# Redesigning a minibinder against a DUF1249 protein

The target, a DUF1249 domain-containing protein from unclassified Gammaproteobacteria: MIQLRTTDTRTPHASRFAWLMALYAENFRRIQQVVDLAALDEGRWCSQVGDGLDLHVDVLARHRYMLELRMSYAFADPATGVPEPSAYVRVYLDACQAEVTHCYVGQRWQDVLGTHPPAHTVFAHRLQMNTFLSKWLEHLRGAGHGRGWLPAEPATSPLLAQVCSA

The starting 73-residue minibinder: QEDFAFLWELLDEVYEVLQSSSTSNDEKRRRLDQIVRELERLARSDDDDVREAARNLLKRAKAVYDAVVDEDQ

This is the structural model for those sequences.
């Protein structure tokens, strides 16, 4: 029994793993309150709230047990080309976890951190991205997002866009 | 500690399988099959923390496997 723990000091790999898994579970609970995970097909969607910023969710892929999403305040100003904050989120439906896979810059943490970063640097980066997502989701929920979704690209029927907002 | 270092490596490998555009779907499935076998072994660990982490990663690995099969269609 005593040998179930490797030392009396907490191992960093075990503690960091548990912490990150708990954060992914929290993000899953929060994203369900903002994004209608069951209803949105592949494509681009927009959630609008009163005088707040529009939220764009691109459903990049929908699989039986997993979604790949991009979340951004995208509609802000496409004419200027200014990069908008965004997060690429992978949602594991059976594991009940959501994680940010990358933000803005790269598609992988190796693209952001280099090819052999120290383990604590990888952990800190993942923690930072997923903590941002957690806080962002709570803000979006508090702002009223998630009540209706409109196609983000021009539709051939304005009626479809109106139905999603009611 | 050594099991959790390995679990971290497996977590990264599961993530990276879908990120590689140059790896064939047959190779992706082979990598995931190997990952699943290692996770199934760890899911029988006497260490409760290792066992629970492995079971959670198995759900991720199976989701990624399904996605690879789905995108191969």
């Amino acid at each position: 029994m005593i040998q179930l723990r490797t030392t009396d000091t907490r191992t960093p790999h075990a503690s960091r793993f548990a912490w990150l898994m708990a954060l992914y579970a929290e993000n899953f609970r929060r994203i369900q309150q903002v994004v209608d995970l069951a209803a949105l097909d592949e494509g681009r969607w927009c959630s609008q709230v009163g005088d707040g910023l529009d939220l764009h969710v691109d459903v990049l892929a929908r699989h039986r047990y997993m979604l790949e999403l991009r979340m951004s305040y995208a509609f802000a100003d496409p004419a200027t080309g200014v990069p908008e904050p965004s997060a690429y989120v992978r949602v594991y439906l059976d594991a009940c976890q959501a994680e940010v896979t990358h933000c803005y810059v790269g598609q992988r943490w190796q693209d952001v951190l280099g090819t052999h970063p120290p383990a604590h640097t990888v952990f800190a980066h993942r923690l930072q991205m997923n903590t941002f997502l957690s806080k962002w989701l709570e803000h979006l929920r508090g702002a009223g997002h998630g009540r209706g979704w409109l196609p983000a690209e021009p539709a051939t029927s304005p009626l479809l866009a109106q139905v999603c907002s009611a | 500690q050594e099991d959790f270092a390995f679990l971290w490596e497996l977590l990264d490998e599961v993530y990276e399988v879908l990120q590689s555009s140059s790896t064939s779907n047959d190779e992706k499935r082979r990598r995931l099959d190997q990952i699943v076998r290692e996770l199934e072994r760890l899911a029988r660990s006497d260490d409760d923390d290792v066992r629970e982490a492995a079971r959670n990663l198995l759900k991720r690995a199976k989701a990624v496997y399904d996605a690879v099969v789905d995108e191969d269609q």

The binder lays helices 1 and 3 across the target. The site includes a largely nonpolar patch around target F17, a strand surface carrying Y92, Q97 and E99, and a loop running through H63, R64 and Y65. All structures and binding effects here are computed, and none is measured.

Each round mutates the binder and is compared with the parent sequence, the best design up to that point.

## Helix 3 and the target's H63 loop

Round 1. Binder Q19, in helix 1, grazes target R90 and R108, while A63, in helix 3, rests on target Y65 and Y92. How does Q19→M + A63→V affect the predicted favourability of binding?

Result: It falls sharply. The binder docks differently, with M19 on target H63 and M66, and V63 only brushing target Y65 and D94. Valine may be too bulky for alanine's place, though either mutation could be responsible.

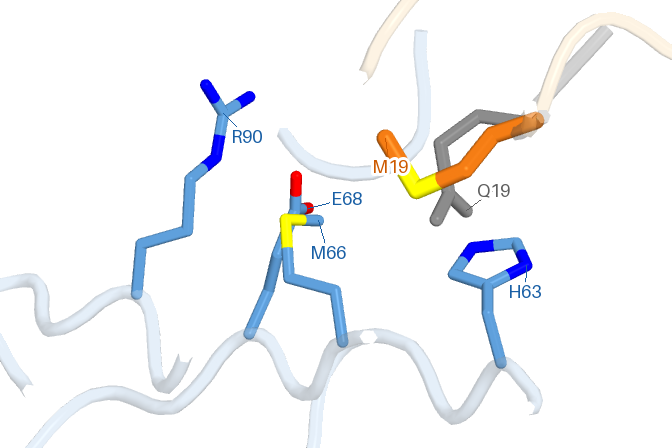
Q19→M near target H63, M66, E68 and R90, with the old binder overlaid on the new pose; old side chains are gray, new ones orange and target residues blue. Dashes in these pictures mark polar contacts in a single prediction; some don't hold up in repeat predictions, and the text doesn't count them.

Round 2. Binder Q1, at the N-terminus, touches target T11, L57 in helix 3 lies on target F17, and A63 meets the two tyrosines. Would you expect Q1→S + L57→M + A63→W to help engage the target?

Result: No, it should hinder engagement badly. In a new pose, S1 skims target A119, M57 has no lasting partner, and W63 lies on target Y65 and D94. Tryptophan probably needs more room than the original fit allows.

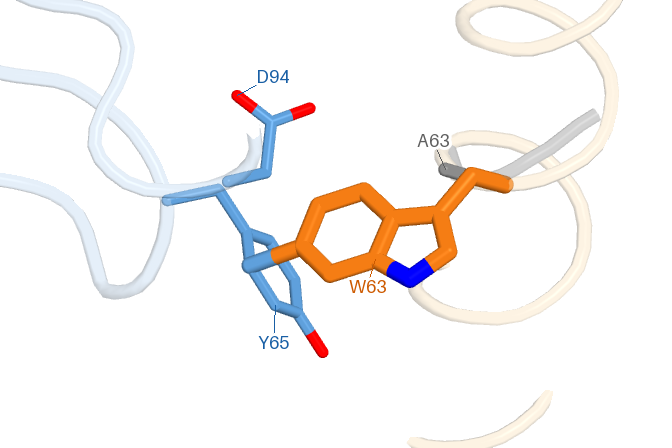
A63→W with target Y65 and D94, the old binder overlaid on the new pose.

Round 3. Late in helix 3, binder A67 and E71 both touch target H63. E71 also hydrogen-bonds to it but sits near the like-charged target E68. Is there any predicted binding benefit from changing both along with the N-terminus, in Q1→R + A67→D + E71→D?

Result: None, and the predicted liability is large. R1 finds no partner. Both aspartates form salt bridges with target R64, and D67 hydrogen-bonds to target Y65, but in a different pose. New charge pairs need not make up for a lost fit.

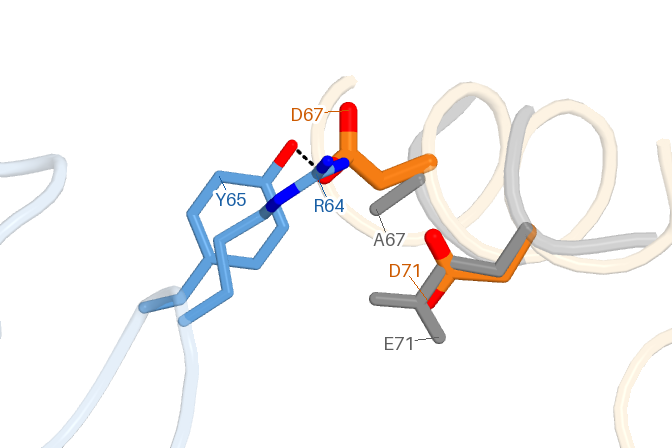
A67→D + E71→D with target R64 and Y65, the old binder overlaid on the new pose.

## The F17 patch and the charged rim

Round 4. Binder F4, in helix 1, covers target H13, A14 and F17. Further along, D12 pairs with target R126, and L57 reaches F17 from helix 3. Where does F4→H + D12→S + L57→F belong: predicted stronger binder, weaker binder, or no change?

Result: A much weaker binder, by prediction. No reliable pose emerges, so the contacts cannot tell us why. Disturbing both sides of the F17 patch is one possibility.

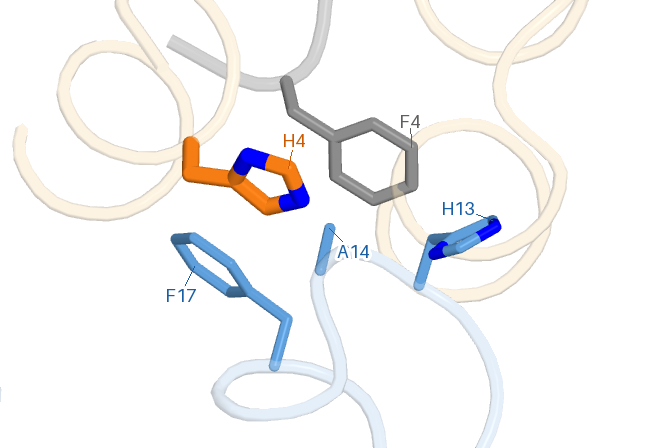
F4→H with target H13, A14 and F17.

Round 5. Binder Q19 lies at the edge of target R90 and R108, and A67 sits against target H63. What does Q19→D + A67→V do to the computed favourability of binding?

Result: It goes up, and this becomes the parent sequence. D19 forms a salt bridge with target R90, while V67 offers H63 a larger nonpolar surface. Binder Y15 moves from target T101 to hydrogen-bond with Y24 and E99, although binder D66 and D70 lose hydrogen bonds to the loop. An acid beside arginines and snugger packing could both contribute.

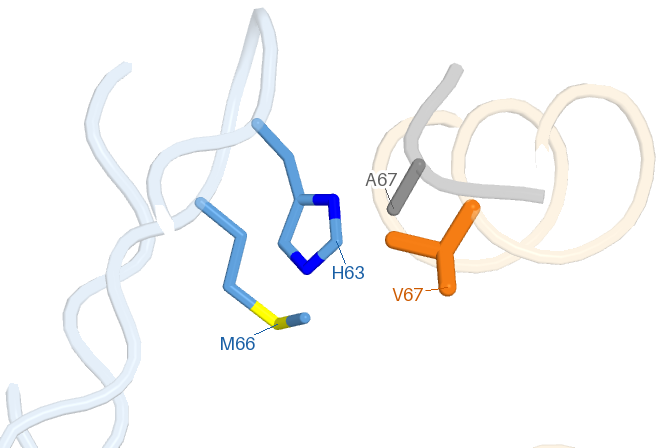
A67→V with target H63 and M66.

Round 6. In helix 3, binder V64 just reaches target Y92, and D66 now pairs with target R64 and leans on Y65. Should V64→A + D66→K help engagement?

Result: No, it should hinder it severely. Neither new residue holds a contact, the pose shifts, and binder A5 and W8 let go of target H13. Lysine may be repelled by target R64, and alanine may give the binder's helices less support.

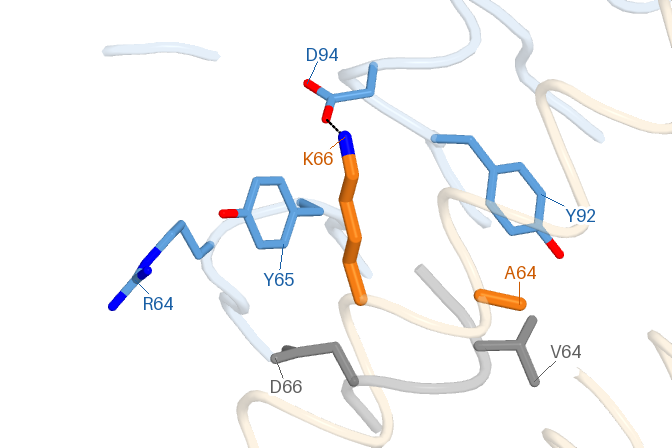
V64→A + D66→K with target R64, Y65, Y92 and D94.

## The middle of helix 1 and its neighbours

Round 7. Binder W8 nestles among target H13, R16, F17, L20 and F123, hydrogen-bonding to the H13 backbone. In helix 3, K59 lies on target D94 and A95. Does W8→Q + K59→V bring any predicted binding benefit?

Result: None; it is a predicted liability. V59 keeps the same neighbours, but Q8 retains only target F123, and binder N56 loses a hydrogen bond to the target A95 backbone. A smaller, polar side chain probably fills this greasy hollow poorly.

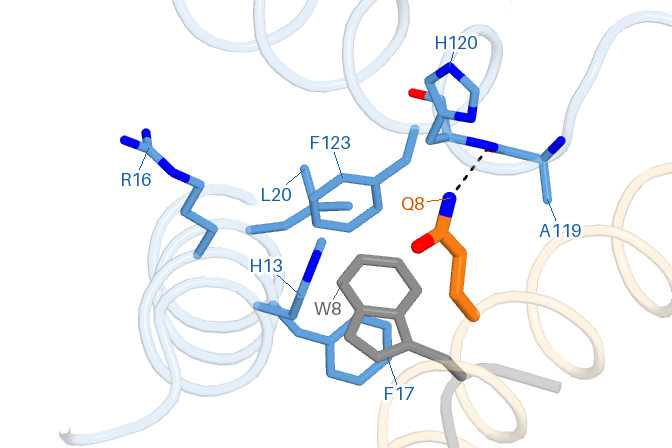
W8→Q with target H13, R16, F17, L20, A119, H120 and F123.

Round 8. In helix 1, binder L11 touches target F17 and E16 has no regular partner; A63 still faces target Y65 and Y92. Sort L11→I + E16→Q + A63→I by predicted binding: stronger, weaker, or unchanged?

Result: Far weaker, with no dependable pose to inspect. Isoleucine branches close to the backbone and might crowd either position, but the cause is unresolved.

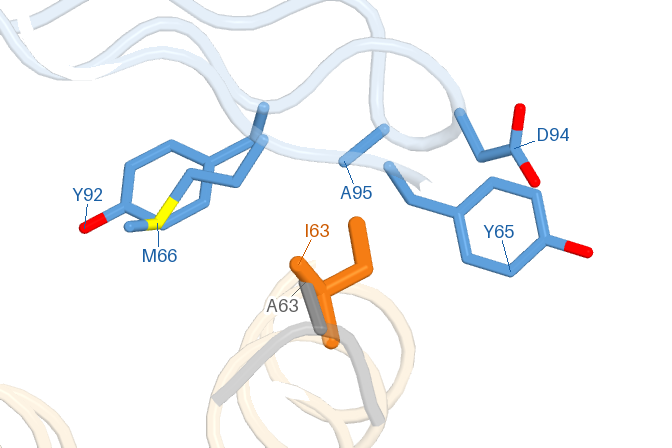
A63→I with target Y65, M66, Y92, D94 and A95.

Round 9. Binder W8 and L11, a helical turn apart, share target F17. How does the predicted favourability of binding respond to W8→F + L11→Q?

Result: It drops steeply, and the model cannot place the binder with confidence. Phenylalanine lacks tryptophan's hydrogen-bond donor and glutamine brings polarity to a nonpolar patch; either might matter.

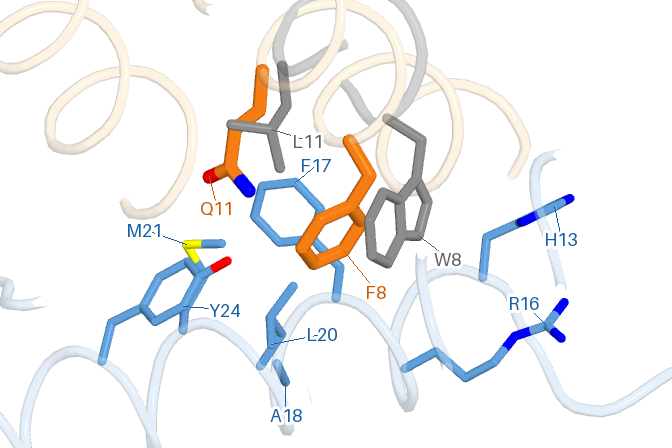
W8→F + L11→Q overlaid on the parent's pose, with target H13, R16, F17, A18, L20, M21 and Y24.

## The centre of the interface

Round 10. Binder D12 pairs with target R126, and V14 has no consistent target contact. In helix 3, N56 hydrogen-bonds to target Q97 and the A95 backbone. Would you expect D12→N + V14→I + N56→I to aid engagement?

Result: Yes, it should help, and it becomes the parent sequence. N12 holds target R126 through a hydrogen bond, I14 stays clear of the target, and I56 settles on target M21. Binder D19 adds a salt bridge to target R108, K62 meets target D94, and L57 takes up target F17 as L7 and L11 leave it. Nonpolar packing on M21 may outweigh the lost hydrogen bonds, though no mutation is tested alone.

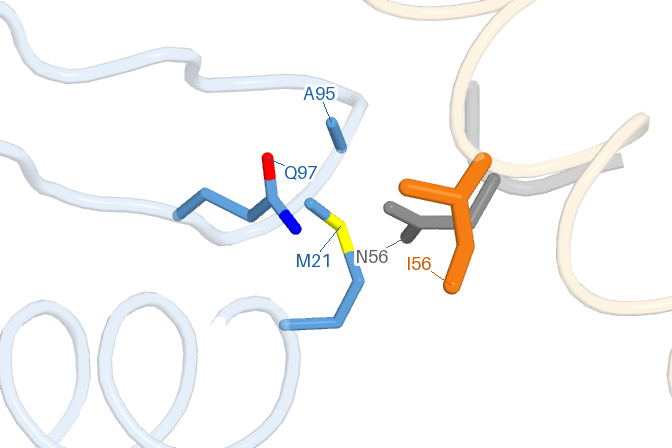
N56→I with target M21, A95 and Q97.

Round 11. In helix 3, binder R60 hydrogen-bonds to target Y92 and Q97 and pairs with E99. A63 sits by the tyrosines, and E16 has no target partner. Any predicted benefit to binding from E16→K + R60→I + A63→R?

Result: None; it is a major predicted liability, and no trustworthy pose remains. Isoleucine cannot reproduce R60's polar network, and arginine may not fit alanine's space.

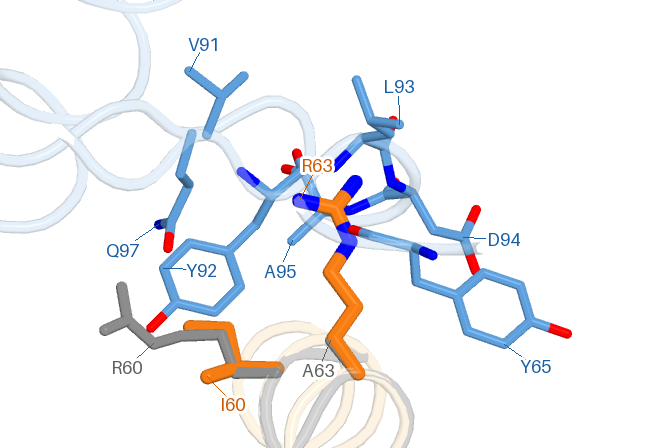
R60→I + A63→R overlaid on the parent's pose, with target Y65, V91, Y92, L93, D94, A95 and Q97.

Round 12. Again take binder E16, free of the target, and A63, against target Y65 and Y92. Which predicted bin suits E16→T + A63→S: stronger binder, weaker binder, or no change?

Result: A much weaker binder. The pose changes, and neither new residue keeps a target contact. Serine is small, so position 63 may need to be nonpolar as well as compact, although threonine could also unsettle helix 1.

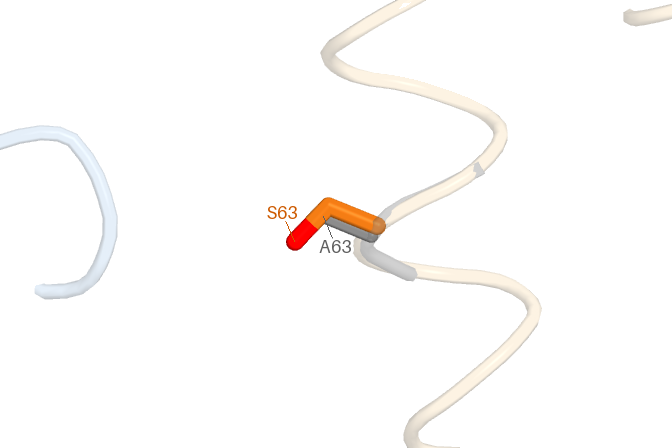
A63→S with the old binder overlaid on the new pose and no target residue near enough to draw.

## The ends and flanks of the helices

Round 13. Binder Q1 now brushes target H13, F4 covers target H13, A14 and F17, and N12 hydrogen-bonds to target R126. How is the computed favourability of binding affected by Q1→L + F4→L + N12→Q?

Result: It goes far down. L1 grazes target A14, L4 keeps only that residue, and Q12 merely skims target V122 and R126. Binder A5 and W8 also lose target H13, suggesting that F4's ring helps seat this end of the helix.

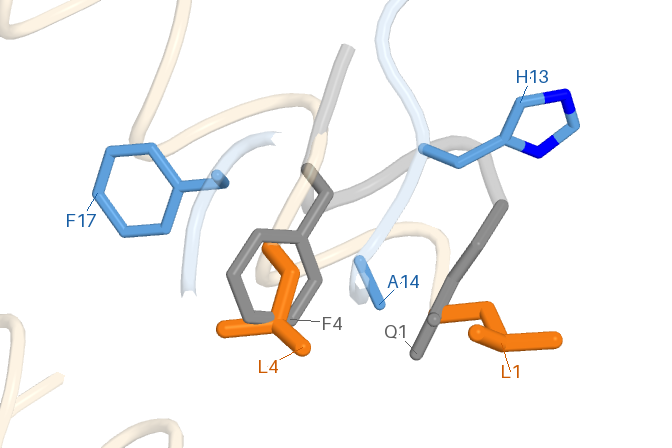
Q1→L + F4→L with target H13, A14 and F17.

Round 14. Binder N12 holds target R126, K59 rests on target D94 and A95, and D66 touches target Y65 and hydrogen-bonds to the R64 backbone. Should the conservative-looking N12→D + K59→R + D66→E help engagement?

Result: No, it should hinder it greatly. The binder docks differently, with D12 paired to target R90 and both R59 and E66 disengaged. Earlier parents tolerate D12, so suspicion falls on helix 3, where shape may matter as well as charge.

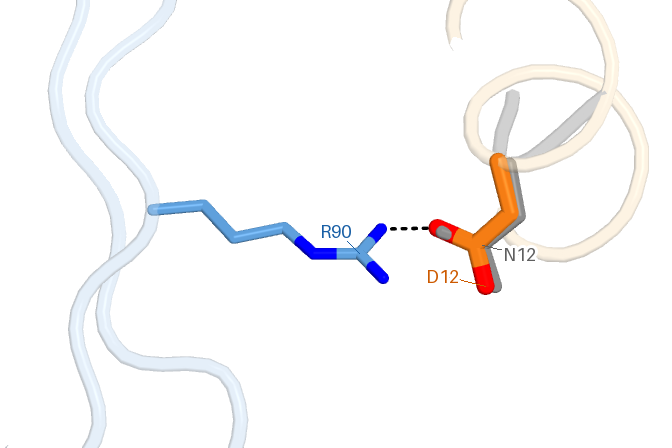
N12→D with target R90, the old binder overlaid on the new pose.

Round 15. Along helix 3, binder I56 touches target M21, K62 lies on target Y65 and pairs with D94, and V67 covers target H63 and M66. Is any binding benefit predicted from I56→L + K62→M + V67→S?

Result: None; the predicted cost is heavy. L56 reaches target M21, A95 and Q97, but M62 disengages and S67 keeps only target H63. The pose shifts, breaking binder D19's bridge to target R108 and D66's hydrogen bond to target R64. Lost charge and packing probably outweigh anything leucine adds.

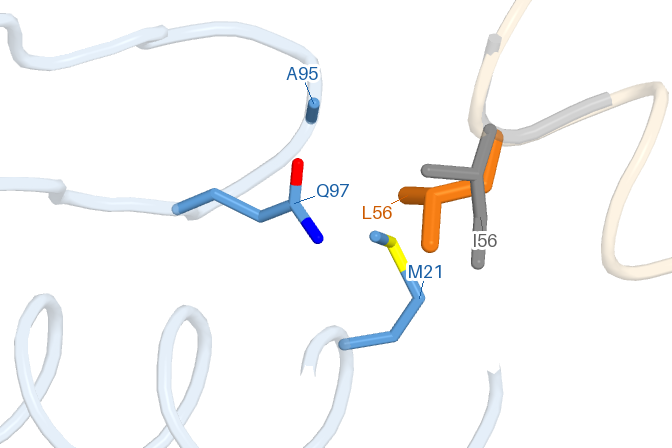
I56→L with target M21, A95 and Q97.

Round 16. Binder W8 fills the hollow beside target F17. Y15 hydrogen-bonds to target Y24 and E99 and leans on R126. Sort W8→M + Y15→S by predicted binding: stronger, weaker, or no change?

Result: About the same, so the parent sequence stays. M8 contacts target F17, L20, A119, V122 and F123, while S15 makes only glancing contacts. Binder F4 leaves target A14 and gains R16, A119 and F123. This nonpolar repacking may offset the lost hydrogen bonds.

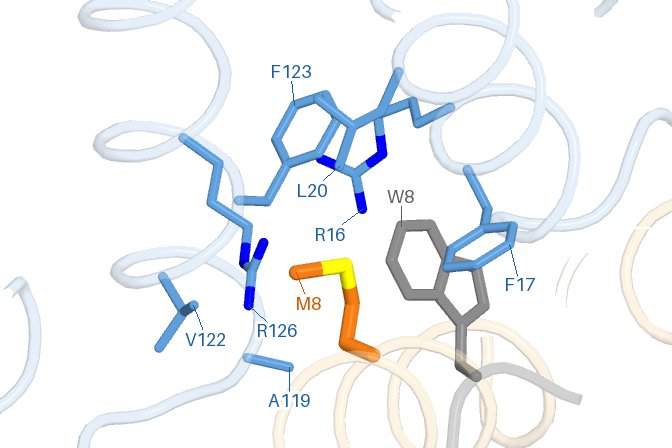
W8→M with target R16, F17, L20, A119, V122, F123 and R126.

Round 17. Binder D19 bridges target R90 and R108, and V67 rests on target H63 and M66. What happens to the predicted favourability of binding with D19→E + V67→Q?

Result: It declines sharply. In a different pose, E19 abandons the arginines for the backbone of target R64, Y65 and M66, while Q67 lies on Y65. The longer acid, the polar replacement for valine, or both may spoil the fit.

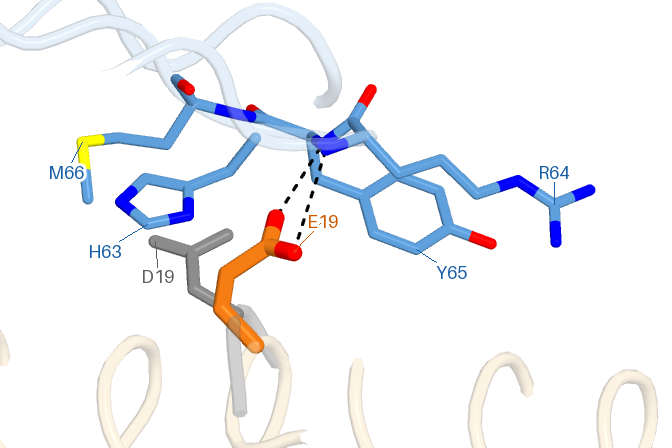
D19→E with target H63, R64, Y65 and M66, the old binder overlaid on the new pose.

## What the target asks of a binder

The best design comes from round 10 and carries D12→N + V14→I + Q19→D + N56→I + A67→V. Its interface is modelled with confidence, and it is predicted to bind better than the start.

Its sequence: QEDFAFLWELLNEIYEVLDSSSTSNDEKRRRLDQIVRELERLARSDDDDVREAARILLKRAKAVYDVVVDEDQ

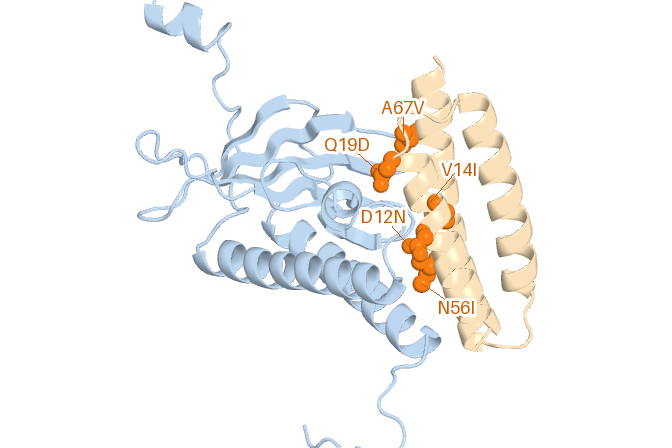
The whole final complex, with the target pale blue, the binder pale orange and side chains that differ from the start as orange spheres.

Every round combines mutations, so preferences at single positions are inferences. On helix 1, the predictions favor an aromatic F4 and a large nonpolar residue at position 8 over the target's F17 patch. Tryptophan suits it, and methionine is tolerated alongside S15. They also favor N12 or D12 facing target R126, and a short acid, D19, beside target R90 and R108.

On helix 3, they favor nonpolar I56, L57 and V67 against target M21, F17 and H63 respectively, and R60 bonded to target Y92, Q97 and E99. Binder K59 and K62 suit the region around target D94, and D66 suits target R64. Position 63 appears to want alanine, since every variant replacing it fares far worse.

The predictions argue against polar residues on the nonpolar patches, bulk at position 63 and a positive charge at position 66. They also caution against assuming that a side chain with the same charge will fit the same place.